# Mutating an antibody against a WYL domain-containing protein

The target, a WYL domain-containing protein: MDNKEIKILYTNWKGETTIRRIIPKKIVFESNEWHKEEQWCLRAHDCDKDTERTFACKDIKQWTID

The starting antibody Fv, with heavy and light chains each numbered sequentially: VH: EVQLVQSGGGLVQPGRSLRLSCTASGFTFSLLFMSWVRQAPGKGLEWVGFIKIKANGGTTEYAASVKGRFTISRDDSKSIAYLQMNSLKTEDTAVYYCTRGVFILDYWGQGTLVTVSS VL: DVVMTQSPLSLPVTPGEPASISCRSSQSYRLSENLDLLDWYLQKPGQSPQLLIYLGSNRFSGVPDRFSGSGSGTDFTLKISRVEAEDVGVYYCMQATPNYKATFGPGTKVDIK

The predicted pose of the binder on its target:
């Protein structure tokens, strides 16, 4: 995985779509306590919140490198 | 450096088939949606369709003018997007561009001319 | 389906002067309150299209600041504050839908007067 900062269009659990600045780390197919069915997830550093986050790939509406 | 290098194209008769290729470099291809856009000689741009990444199911959408005849696919191991064009018509004559994204088409290939003529 | 119009269709310009191009869509599409699904592209003579402005008003990397996008809903404007000779070409707006479909406007040809 390239560790460059990228921008994504991401829709959160409330249905709000925003541009997120992230550094992608790993794509994994997993389940957890927030979603029981396995799905593709992106583990990344969220540059705007300066924290590690997991994004559901189905909710990434598009990638843009700026 | 992001690059999209296209190949395929040429002169074909109506009713025939042709496959266009778009080879990507300079980014993680498996994490990007890919679109196709065409431009008939002397005319404007027309969206053809797109393909999602495999992590989103790899689904496609098409313009009504090509749906059922064109198929977009991808080979992430080779970083190639394909446009399979079947049952070609003279009105399909155009320069075909592959481009990165769907809502935002930020990088474009050089274009490939397809001429459909009897 | 979405109908896109642009005005004017042909725009002769004098270098150093401002230019303005309008784009209107038959329907409004947004991903969120601030993210209109409307982009602007430039196709210079003999070249592939290039992105200028995305999602209403966002300038793409490397695009000079003389280019700006504005508007919302169904009415959008691309402005060039001071036209340069290299700005010659055809300008297209494009609207996408949340269902992953897109429609280009008819284009505005910008030429040196």
């Amino acid at each position: 995985m390239d560790n460059k900062e990228i921008k994504i269009l991401y829709t959160n659990w409330k249905g709000e779509t925003t541009i997120r600045r992230i550094i992608p780390k790993k794509i994994v197919f997993e389940s957890n306590e927030w979603h029981k069915e396995e799905q593709w997830c992106l583990r990344a550093h969220d540059c705007d919140k300066d924290t590690e986050r997991t994004f559901a790939c189905k909710d990434i509406k598009q990638w843009t490198i700026d | 450096e992001v690059q999209l290098v296209q190949s395929g194209g040429g002169l074909v008769q109506p009713g025939r088939s042709l496959r266009l290729s778009c080879t990507a470099s300079g980014f993680t291809f498996s994490l990007l949606f890919m679109s196709w856009v065409r431009q008939a000689p002397g005319k404007g741009l027309e969206w053809v369709g797109f393909i999602k990444i495999k992590a989103n199911g790899g689904t496609t959408e098409y313009a009504a003018s090509v749906k059922g005849r064109f198929t977009i696919s991808r080979d992430d191991s080779k970083s190639i997007a394909y446009l399979q064009m079947n049952s070609l018509k003279t009105e399909d004559t155009a320069v075909y561009y592959c481009t990165r994204g769907v809502f935002i088409l930020d990088y474009w290939g050089q274009g490939t001319l397809v001429t459909v003529s009897s | 389906d979405v109908v896109m119009t642009q005005s004017p269709l042909s725009l002769p310009v004098t270098p150093g002067e401002p230019a303005s191009i309008s784009c209107r869509s038959s329907q409004s599409y947004r991903l969120s309150e601030n993210l209109d699904l409307l982009d602007w592209y430039l196709q210079k003579p003999g070249q592939s299209p290039q992105l200028l402005i995305y999602l209403g008003s966002n300038r793409f990397s490397g695009v000079p600041d003389r280019f700006s996008g504005s508007g919302s809903g169904t009415d959008f404007t691309l402005k060039i504050s001071r036209v340069e000779a290299e700005d010659v070409g055809v300008y297209y707006c494009m609207q996408a839908t949340p269902n992953y479909k897109a429609t280009f406007g008819p284009g505005t040809k910008v030429d040196i007067k």

Every structure and binding outcome here comes from computation rather than experiment.

## 1. Heavy L32F/D106E

Heavy L32, in CDR-H1, rested against target W63, while heavy D106, in CDR-H3, grazed target T64 and I65. Benchmarked against the starting design, L32F/D106E ranked lower for predicted binding and was dropped.

F32 still met W63, and E106 lay against T64 and hydrogen-bonded to the I65 backbone. These contacts did not explain the decline.

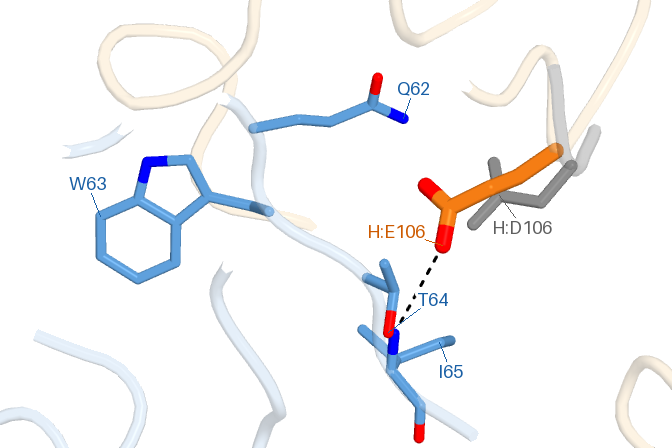
Heavy D106E beside target Q62 through I65, with the old side chain gray, the new one orange and target residues blue. These views use one predicted model apiece and draw its polar contacts as dashes; some don't hold up in repeat predictions, and the text doesn't count them.

## 2. Heavy I104F and light L55A

Heavy I104, in CDR-H3, touched target Q62 and bonded to it through its own backbone. Light L55, in CDR-L2, leaned on target L9. With phenylalanine and alanine in their places, the variant was predicted to bind less avidly, so the start remained the working design.

No reliable structure emerged. Crowding near Q62 or lost hydrophobic cover over L9 could have been responsible.

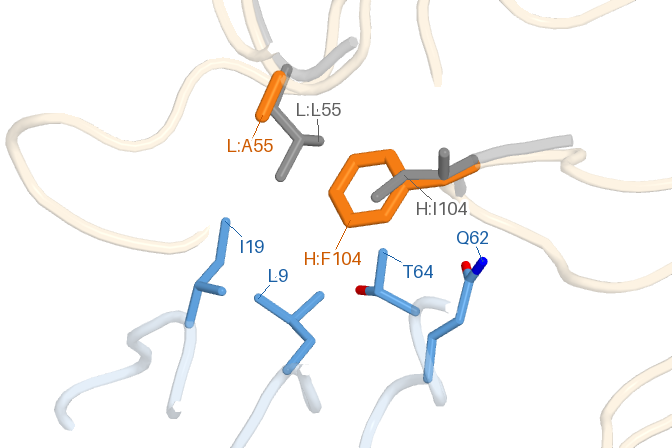
Heavy I104F and light L55A with target L9, I19, Q62 and T64.

## 3. Heavy L31I/F33N

In CDR-H1, heavy L31 sat among target M1, I27 and W63, and heavy F33 lay against target K61. L31I/F33N was modelled as about as effective a binder as the working design, and was not adopted.

I31 lost M1, kept the other two and added a hydrogen bond from its backbone to W63. N33 only skimmed K61. Gains and losses may have cancelled.

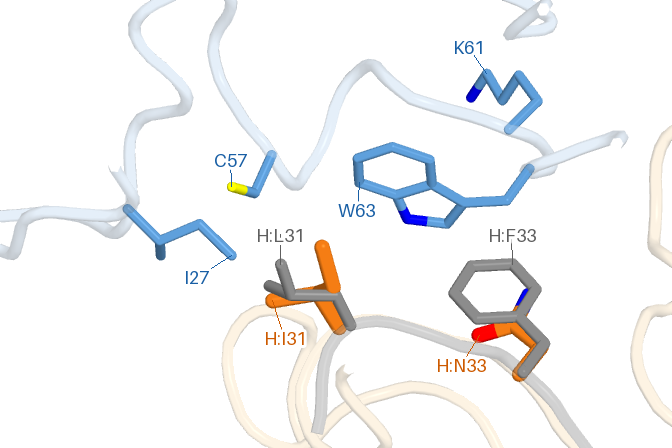
Heavy L31I/F33N with target I27, C57, K61 and W63, the old binder overlaid on the new pose.

## 4. Heavy R100D and light S61T

Heavy R100, in CDR-H3, contacted target I65. Light S61, in CDR-L2, touched target D66 and made a backbone hydrogen bond to it. For R100D with S61T, the model expected binding to fall sharply, and neither was kept.

The antibody could not be placed with confidence. A new negative charge near the target's acidic end may have been unwelcome, though threonine's extra methyl group could also have interfered.

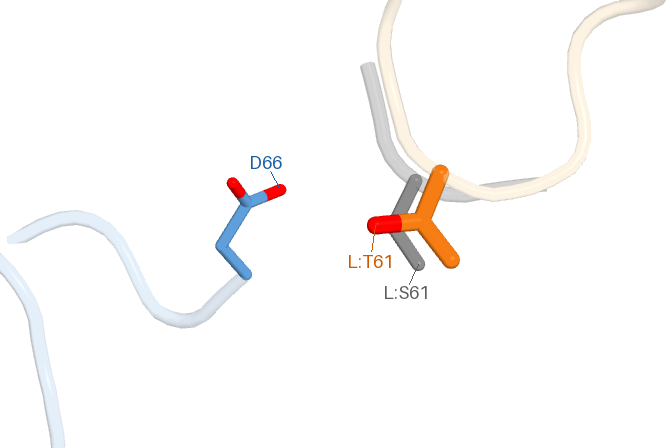
Light S61T near target D66, overlaid on the earlier design's pose.

## 5. Heavy L31N and light Y54H

Heavy L31 occupied the hydrophobic patch of target M1, I27 and W63, while light Y54, a framework residue, brushed target K7, I19 and D66. Against the working design, the asparagine and histidine variant ranked far lower for predicted binding and was discarded.

Its pose was uncertain. A polar amide probably suited that greasy patch poorly, but its effect could not be separated from the histidine's.

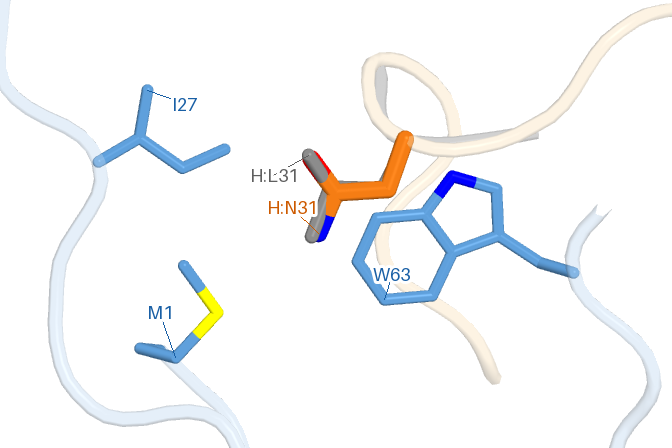
Heavy L31N with target M1, I27 and W63, overlaid on the earlier design's pose.

## 6. Heavy N56F and light L31F

Heavy N56, in CDR-H2, hydrogen-bonded to the backbone of target C57, and light L31, in CDR-L1, rested on target T17. With phenylalanine at both, the variant was expected to bind less avidly than the working design, which stayed unchanged.

Heavy F56 touched target C57 and K58 but could not make the bond. Light F31 added target L9, while neighboring light S32 lost its bond to the T17 backbone. The extra packing apparently did not repay the lost hydrogen bonds.

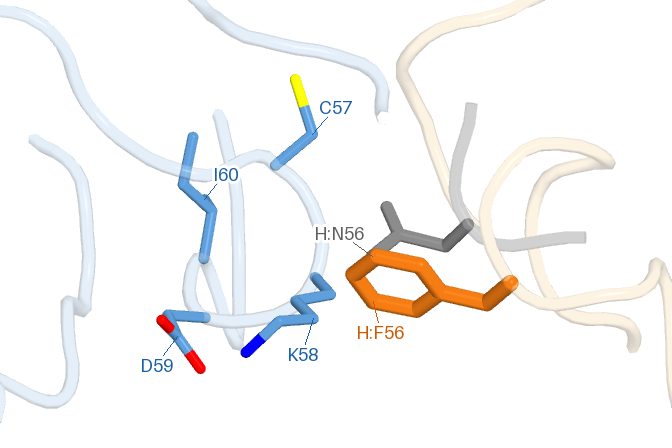
Heavy N56F beside target C57, K58, D59 and I60.

## 7. Heavy L32W and light Y54K

Heavy L32, against target W63, became tryptophan. Light Y54, in faint contact with target K7, I19 and D66, became lysine. The result was a weaker predicted binder than the working design and was set aside.

There was no dependable structure to inspect, but this result and the earlier L32F variant both fit a dislike of large rings at heavy 32.

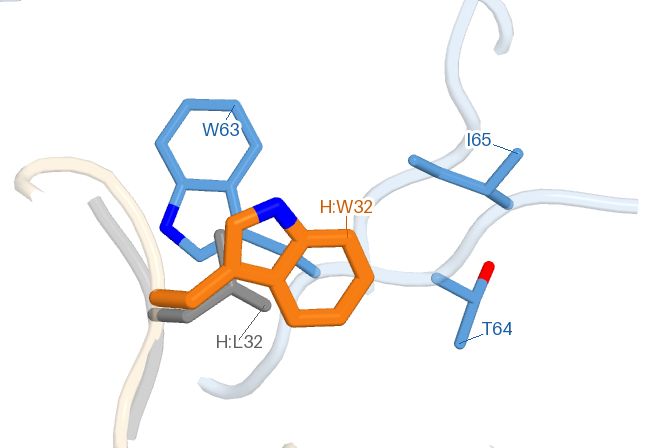
Heavy L32W with target W63, T64 and I65.

## 8. Heavy R100N/D106N

Two charged CDR-H3 residues became asparagine: heavy R100, which lay against target I65, and heavy D106, which grazed target T64 and I65. The model expected binding to rise, and this became the working design.

N100 made only glancing contacts, but N106 touched I65 and hydrogen-bonded to the T64 and I65 backbones. Heavy F27 also reached target I6 and T64, and light S61 gained a bond to target D66. Unlike aspartate, asparagine can donate hydrogen bonds as well as accept them, which may have suited this exposed backbone. Neither mutation was tested alone.

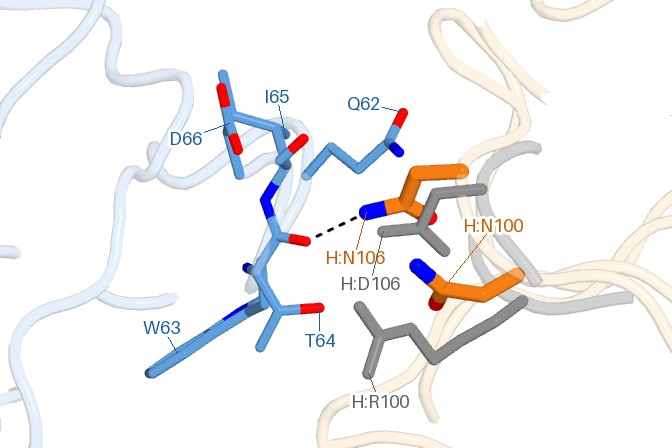
Heavy R100N/D106N along target Q62 through D66.

## 9. Heavy L31I/F103I

Heavy L31 still touched target M1, I27 and W63. Heavy F103, in CDR-H3, covered target L9 and K61 and bonded through its backbone to target Q62. Benchmarked against the working design, L31I/F103I ranked higher for predicted binding, and both mutations were carried forward.

I31 kept only W63, I103 kept only the Q62 bond, and heavy F33 lost K61. These sparser contacts did not account for the gain.

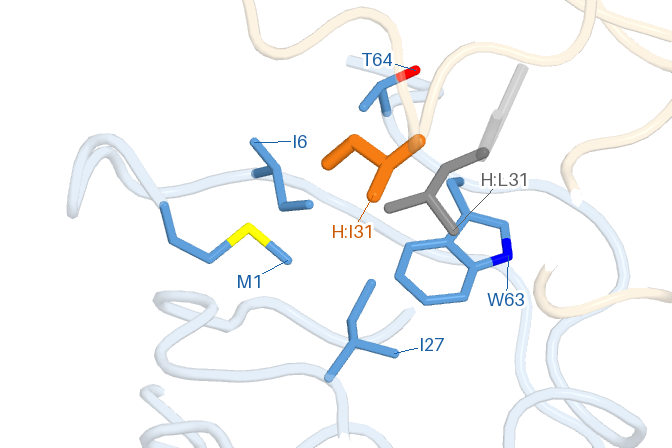
Heavy L31I with target M1, I6, I27, W63 and T64.

## 10. Heavy A55N and light Y100K

Heavy A55, in CDR-H2, nestled against target W40 and C57, while light Y100, in CDR-L3, hardly reached target K61. The asparagine and lysine variant was predicted to bind far less avidly than the working design and was dropped.

The model settled on no trustworthy arrangement. Asparagine may have been too large or polar for alanine's spot, or the new lysine may have repelled K61.

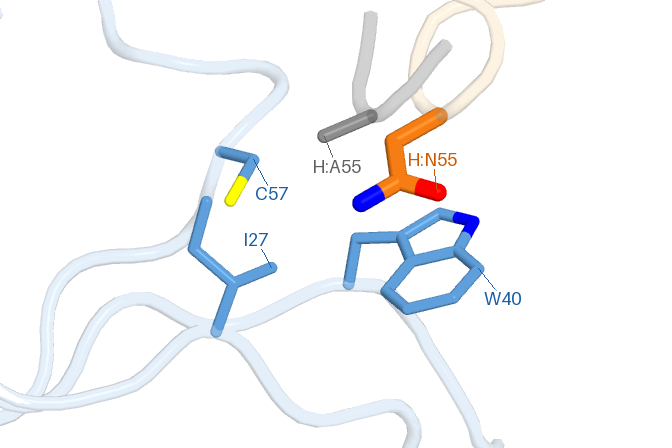
Heavy A55N with target I27, W40 and C57, overlaid on the earlier design's pose.

## 11. Light L55R/Y100H

Light L55 leaned on target L9, and light Y100 skimmed target K61. As a variant of the working design, L55R/Y100H was a weaker binder in the model and was not kept.

R55 touched target L9 and I19, and light S32 gained a bond to the backbone of target G15, but H100 had no consistent partner. Placing a charge against hydrophobic side chains may have outweighed the added contacts.

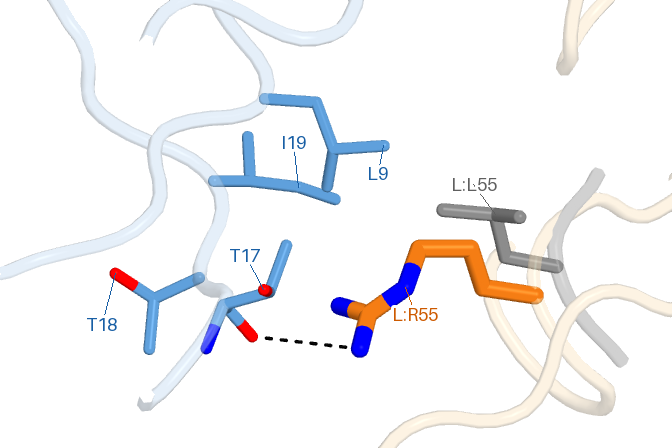
Light L55R beside target L9, T17, T18 and I19.

## 12. Heavy N56Y and light Y54I

By now, heavy N56 hydrogen-bonded to target W63 and the backbones of target C57 and I60. Light Y54 both touched and bonded to target D66. For N56Y with Y54I, computed binding fell steeply, and the working design stood.

The binding mode was unresolved. Isoleucine lacks tyrosine's hydroxyl, and tyrosine is a poor mimic of a compact amide, so both sites plausibly lost hydrogen bonds.

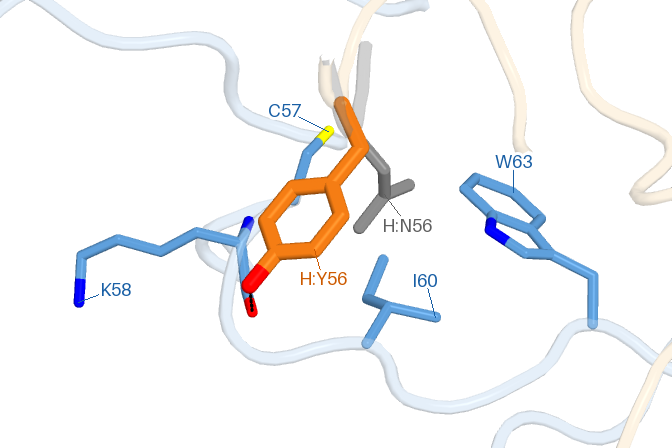
Heavy N56Y with target C57, K58, I60 and W63.

## 13. Heavy T28V and light L55K

Heavy T28, in CDR-H1, brushed target M1 and D2, and light L55 rested on target L9. Compared with the working design, the valine and lysine variant ranked lower for predicted binding and was discarded.

V28 stayed just as peripheral. K55 traded L9 for target I19, which light Y54 now touched too. As with arginine, a charge at light 55 seemed a poor match for this nonpolar surface.

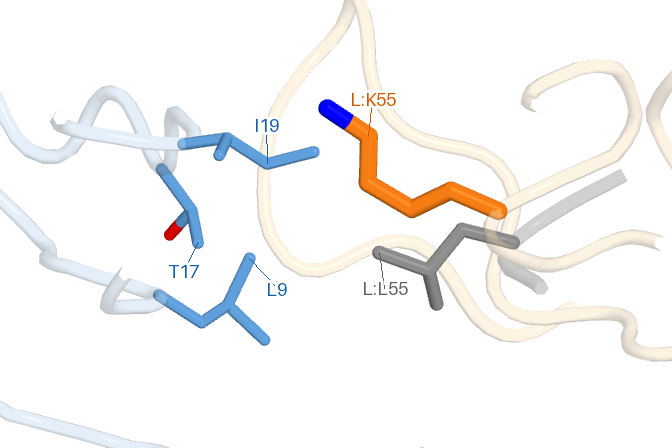
Light L55K beside target L9, T17 and I19.

## 14. Heavy V102I/I104P

Heavy V102 and I104 both used their CDR-H3 backbones to bond to target Q62, and I104 also contacted target I65. V102I/I104P was expected to bind much less avidly than the working design and went no further.

Both bonds vanished: I102 merely grazed Q62, and P104 held no lasting contact. Light L35 gained target I19, while light S32 lost target T17. Proline has no backbone NH and restricts loop shape, making it the likelier culprit, although V102I may have contributed.

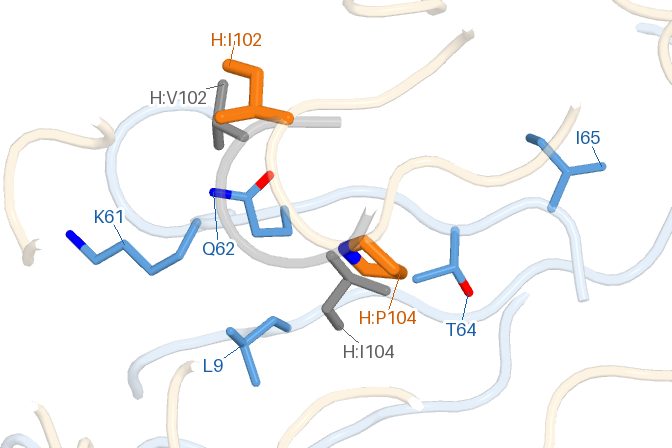
Heavy V102I/I104P with target L9, K61, Q62, T64 and I65.

## 15. Heavy L32W/F33V

In the working design, heavy L32 lay against target T64, and heavy F33 against target Q62 and W63. L32W/F33V was a far weaker predicted binder and was set aside.

The complex could not be modelled reliably. Tryptophan may again have been too bulky, while valine probably offered W63 less surface than phenylalanine had.

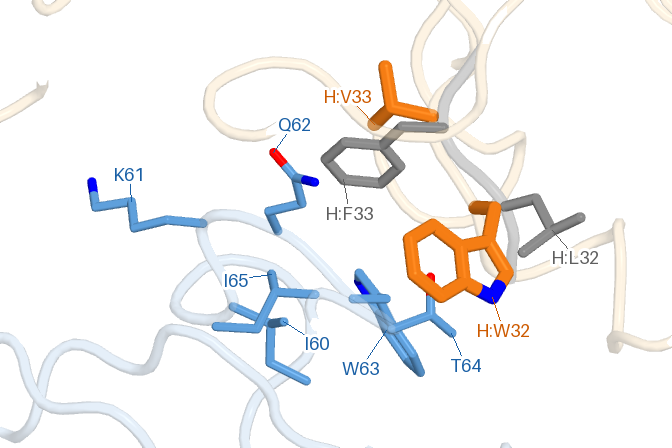
Heavy L32W/F33V along target I60 through I65, overlaid on the earlier design's pose.

## 16. Heavy L32N and light Y100T

Heavy L32, on target T64, became asparagine, and light Y100, at the fringe of target K61, became threonine. The model expected binding to rise, and both mutations joined the working design.

N32 kept the T64 contact and added a hydrogen bond to it, while T100 made no regular contact. Heavy Y107 now touched and bonded to target D66, although light S61 lost its backbone bond there and heavy F27 lost target I6. A small amide plausibly suited the polar T64, but removing the light-chain tyrosine may also have helped.

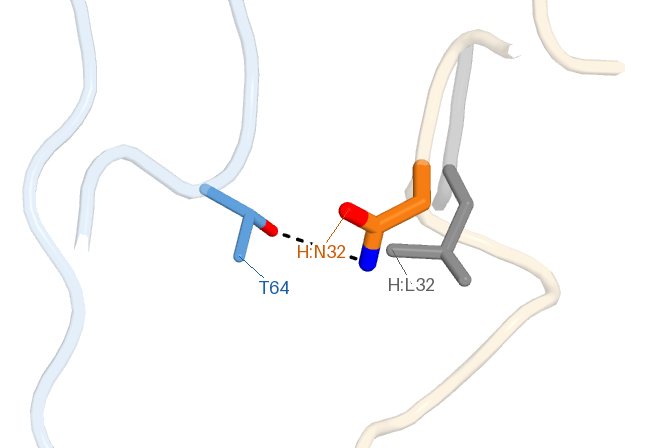
Heavy L32N beside target T64.

## 17. Heavy N32F/N106E

Heavy N32 touched and bonded to target T64, and heavy N106 bonded to the backbones of target T64 and D66. Benchmarked against the working design, N32F/N106E ranked far lower for predicted binding and was dropped.

No convincing pose was found. The same residues had fared poorly in the first variant, and here they probably disrupted the hydrogen bonding around T64.

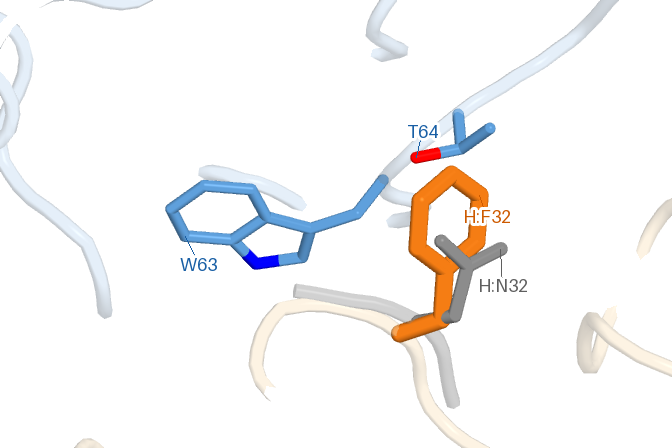
Heavy N32F with target W63 and T64, overlaid on the earlier design's pose.

## 18. Heavy N32F/N56Q

Heavy N32 bonded to target T64, and heavy N56 to target W63 and the backbone of target C57. N32F/N56Q was predicted to bind far less avidly than the working design, which was retained.

F32 touched T64 without bonding to it. Q56 kept its predecessor's bonds, added one to the backbone of target I60 and pressed against C57 and W63. Meanwhile, heavy A55 lost C57, and heavy Y107 no longer packed against target D66. The missing T64 bond was a plausible cause, though the longer glutamine may also have displaced its neighbor.

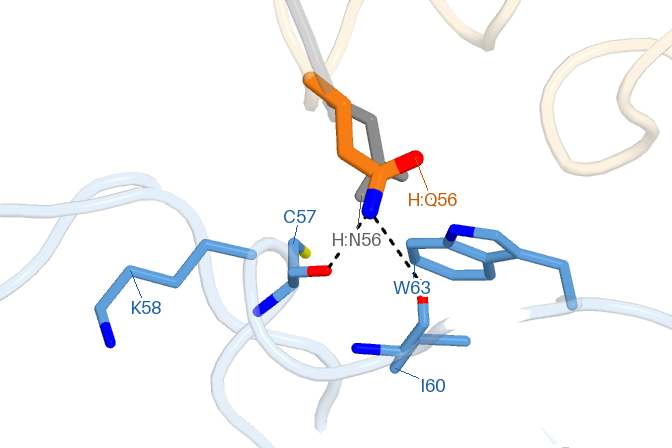
Heavy N56Q with target C57, K58, I60 and W63.

## The final design and what the target wants

Variant 16 was the best overall, ranking far above the start for predicted binding. It carried heavy L31I/L32N/R100N/F103I/D106N and light Y100T, and its interface was modelled with confidence.

Final sequence: VH: EVQLVQSGGGLVQPGRSLRLSCTASGFTFSINFMSWVRQAPGKGLEWVGFIKIKANGGTTEYAASVKGRFTISRDDSKSIAYLQMNSLKTEDTAVYYCTNGVIILNYWGQGTLVTVSS VL: DVVMTQSPLSLPVTPGEPASISCRSSQSYRLSENLDLLDWYLQKPGQSPQLLIYLGSNRFSGVPDRFSGSGSGTDFTLKISRVEAEDVGVYYCMQATPNTKATFGPGTKVDIK

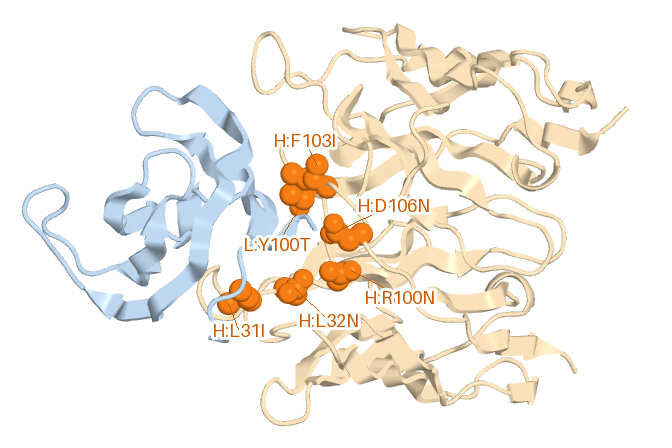
The whole final complex, with the target pale blue, the binder pale orange and side chains that differ from the start as orange spheres.

The predictions favor a binder that follows target K61 through D66 with well-placed hydrogen bonds. Heavy V102, I103 and I104 hold Q62 through their backbones, while short, neutral amides at heavy 32 and 106 engage T64 and the nearby backbone. Heavy Y107 meets D66, and neutral asparagine appears to suit heavy 100.

Around target W63, the model favors hydrophobic residues at heavy 31, 33 and 53, with asparagine at heavy 56 bonding to W63 and the target C57 backbone. A small alanine at heavy 55 fits against target W40 and C57. Leucines at light 31, 35 and 55 cover the surface formed by target L9, T17 and I19, and light Y54 rests on target I65.

The predictions discourage aromatic rings at heavy 32 or 56, acidic residues at heavy 100 or 106, proline or phenylalanine at heavy 104, and asparagine at heavy 31 or 55. Every variant that replaced light Y54 or L55 also ranked lower. Because mutations always came in pairs, each of these preferences remains an inference about the individual position.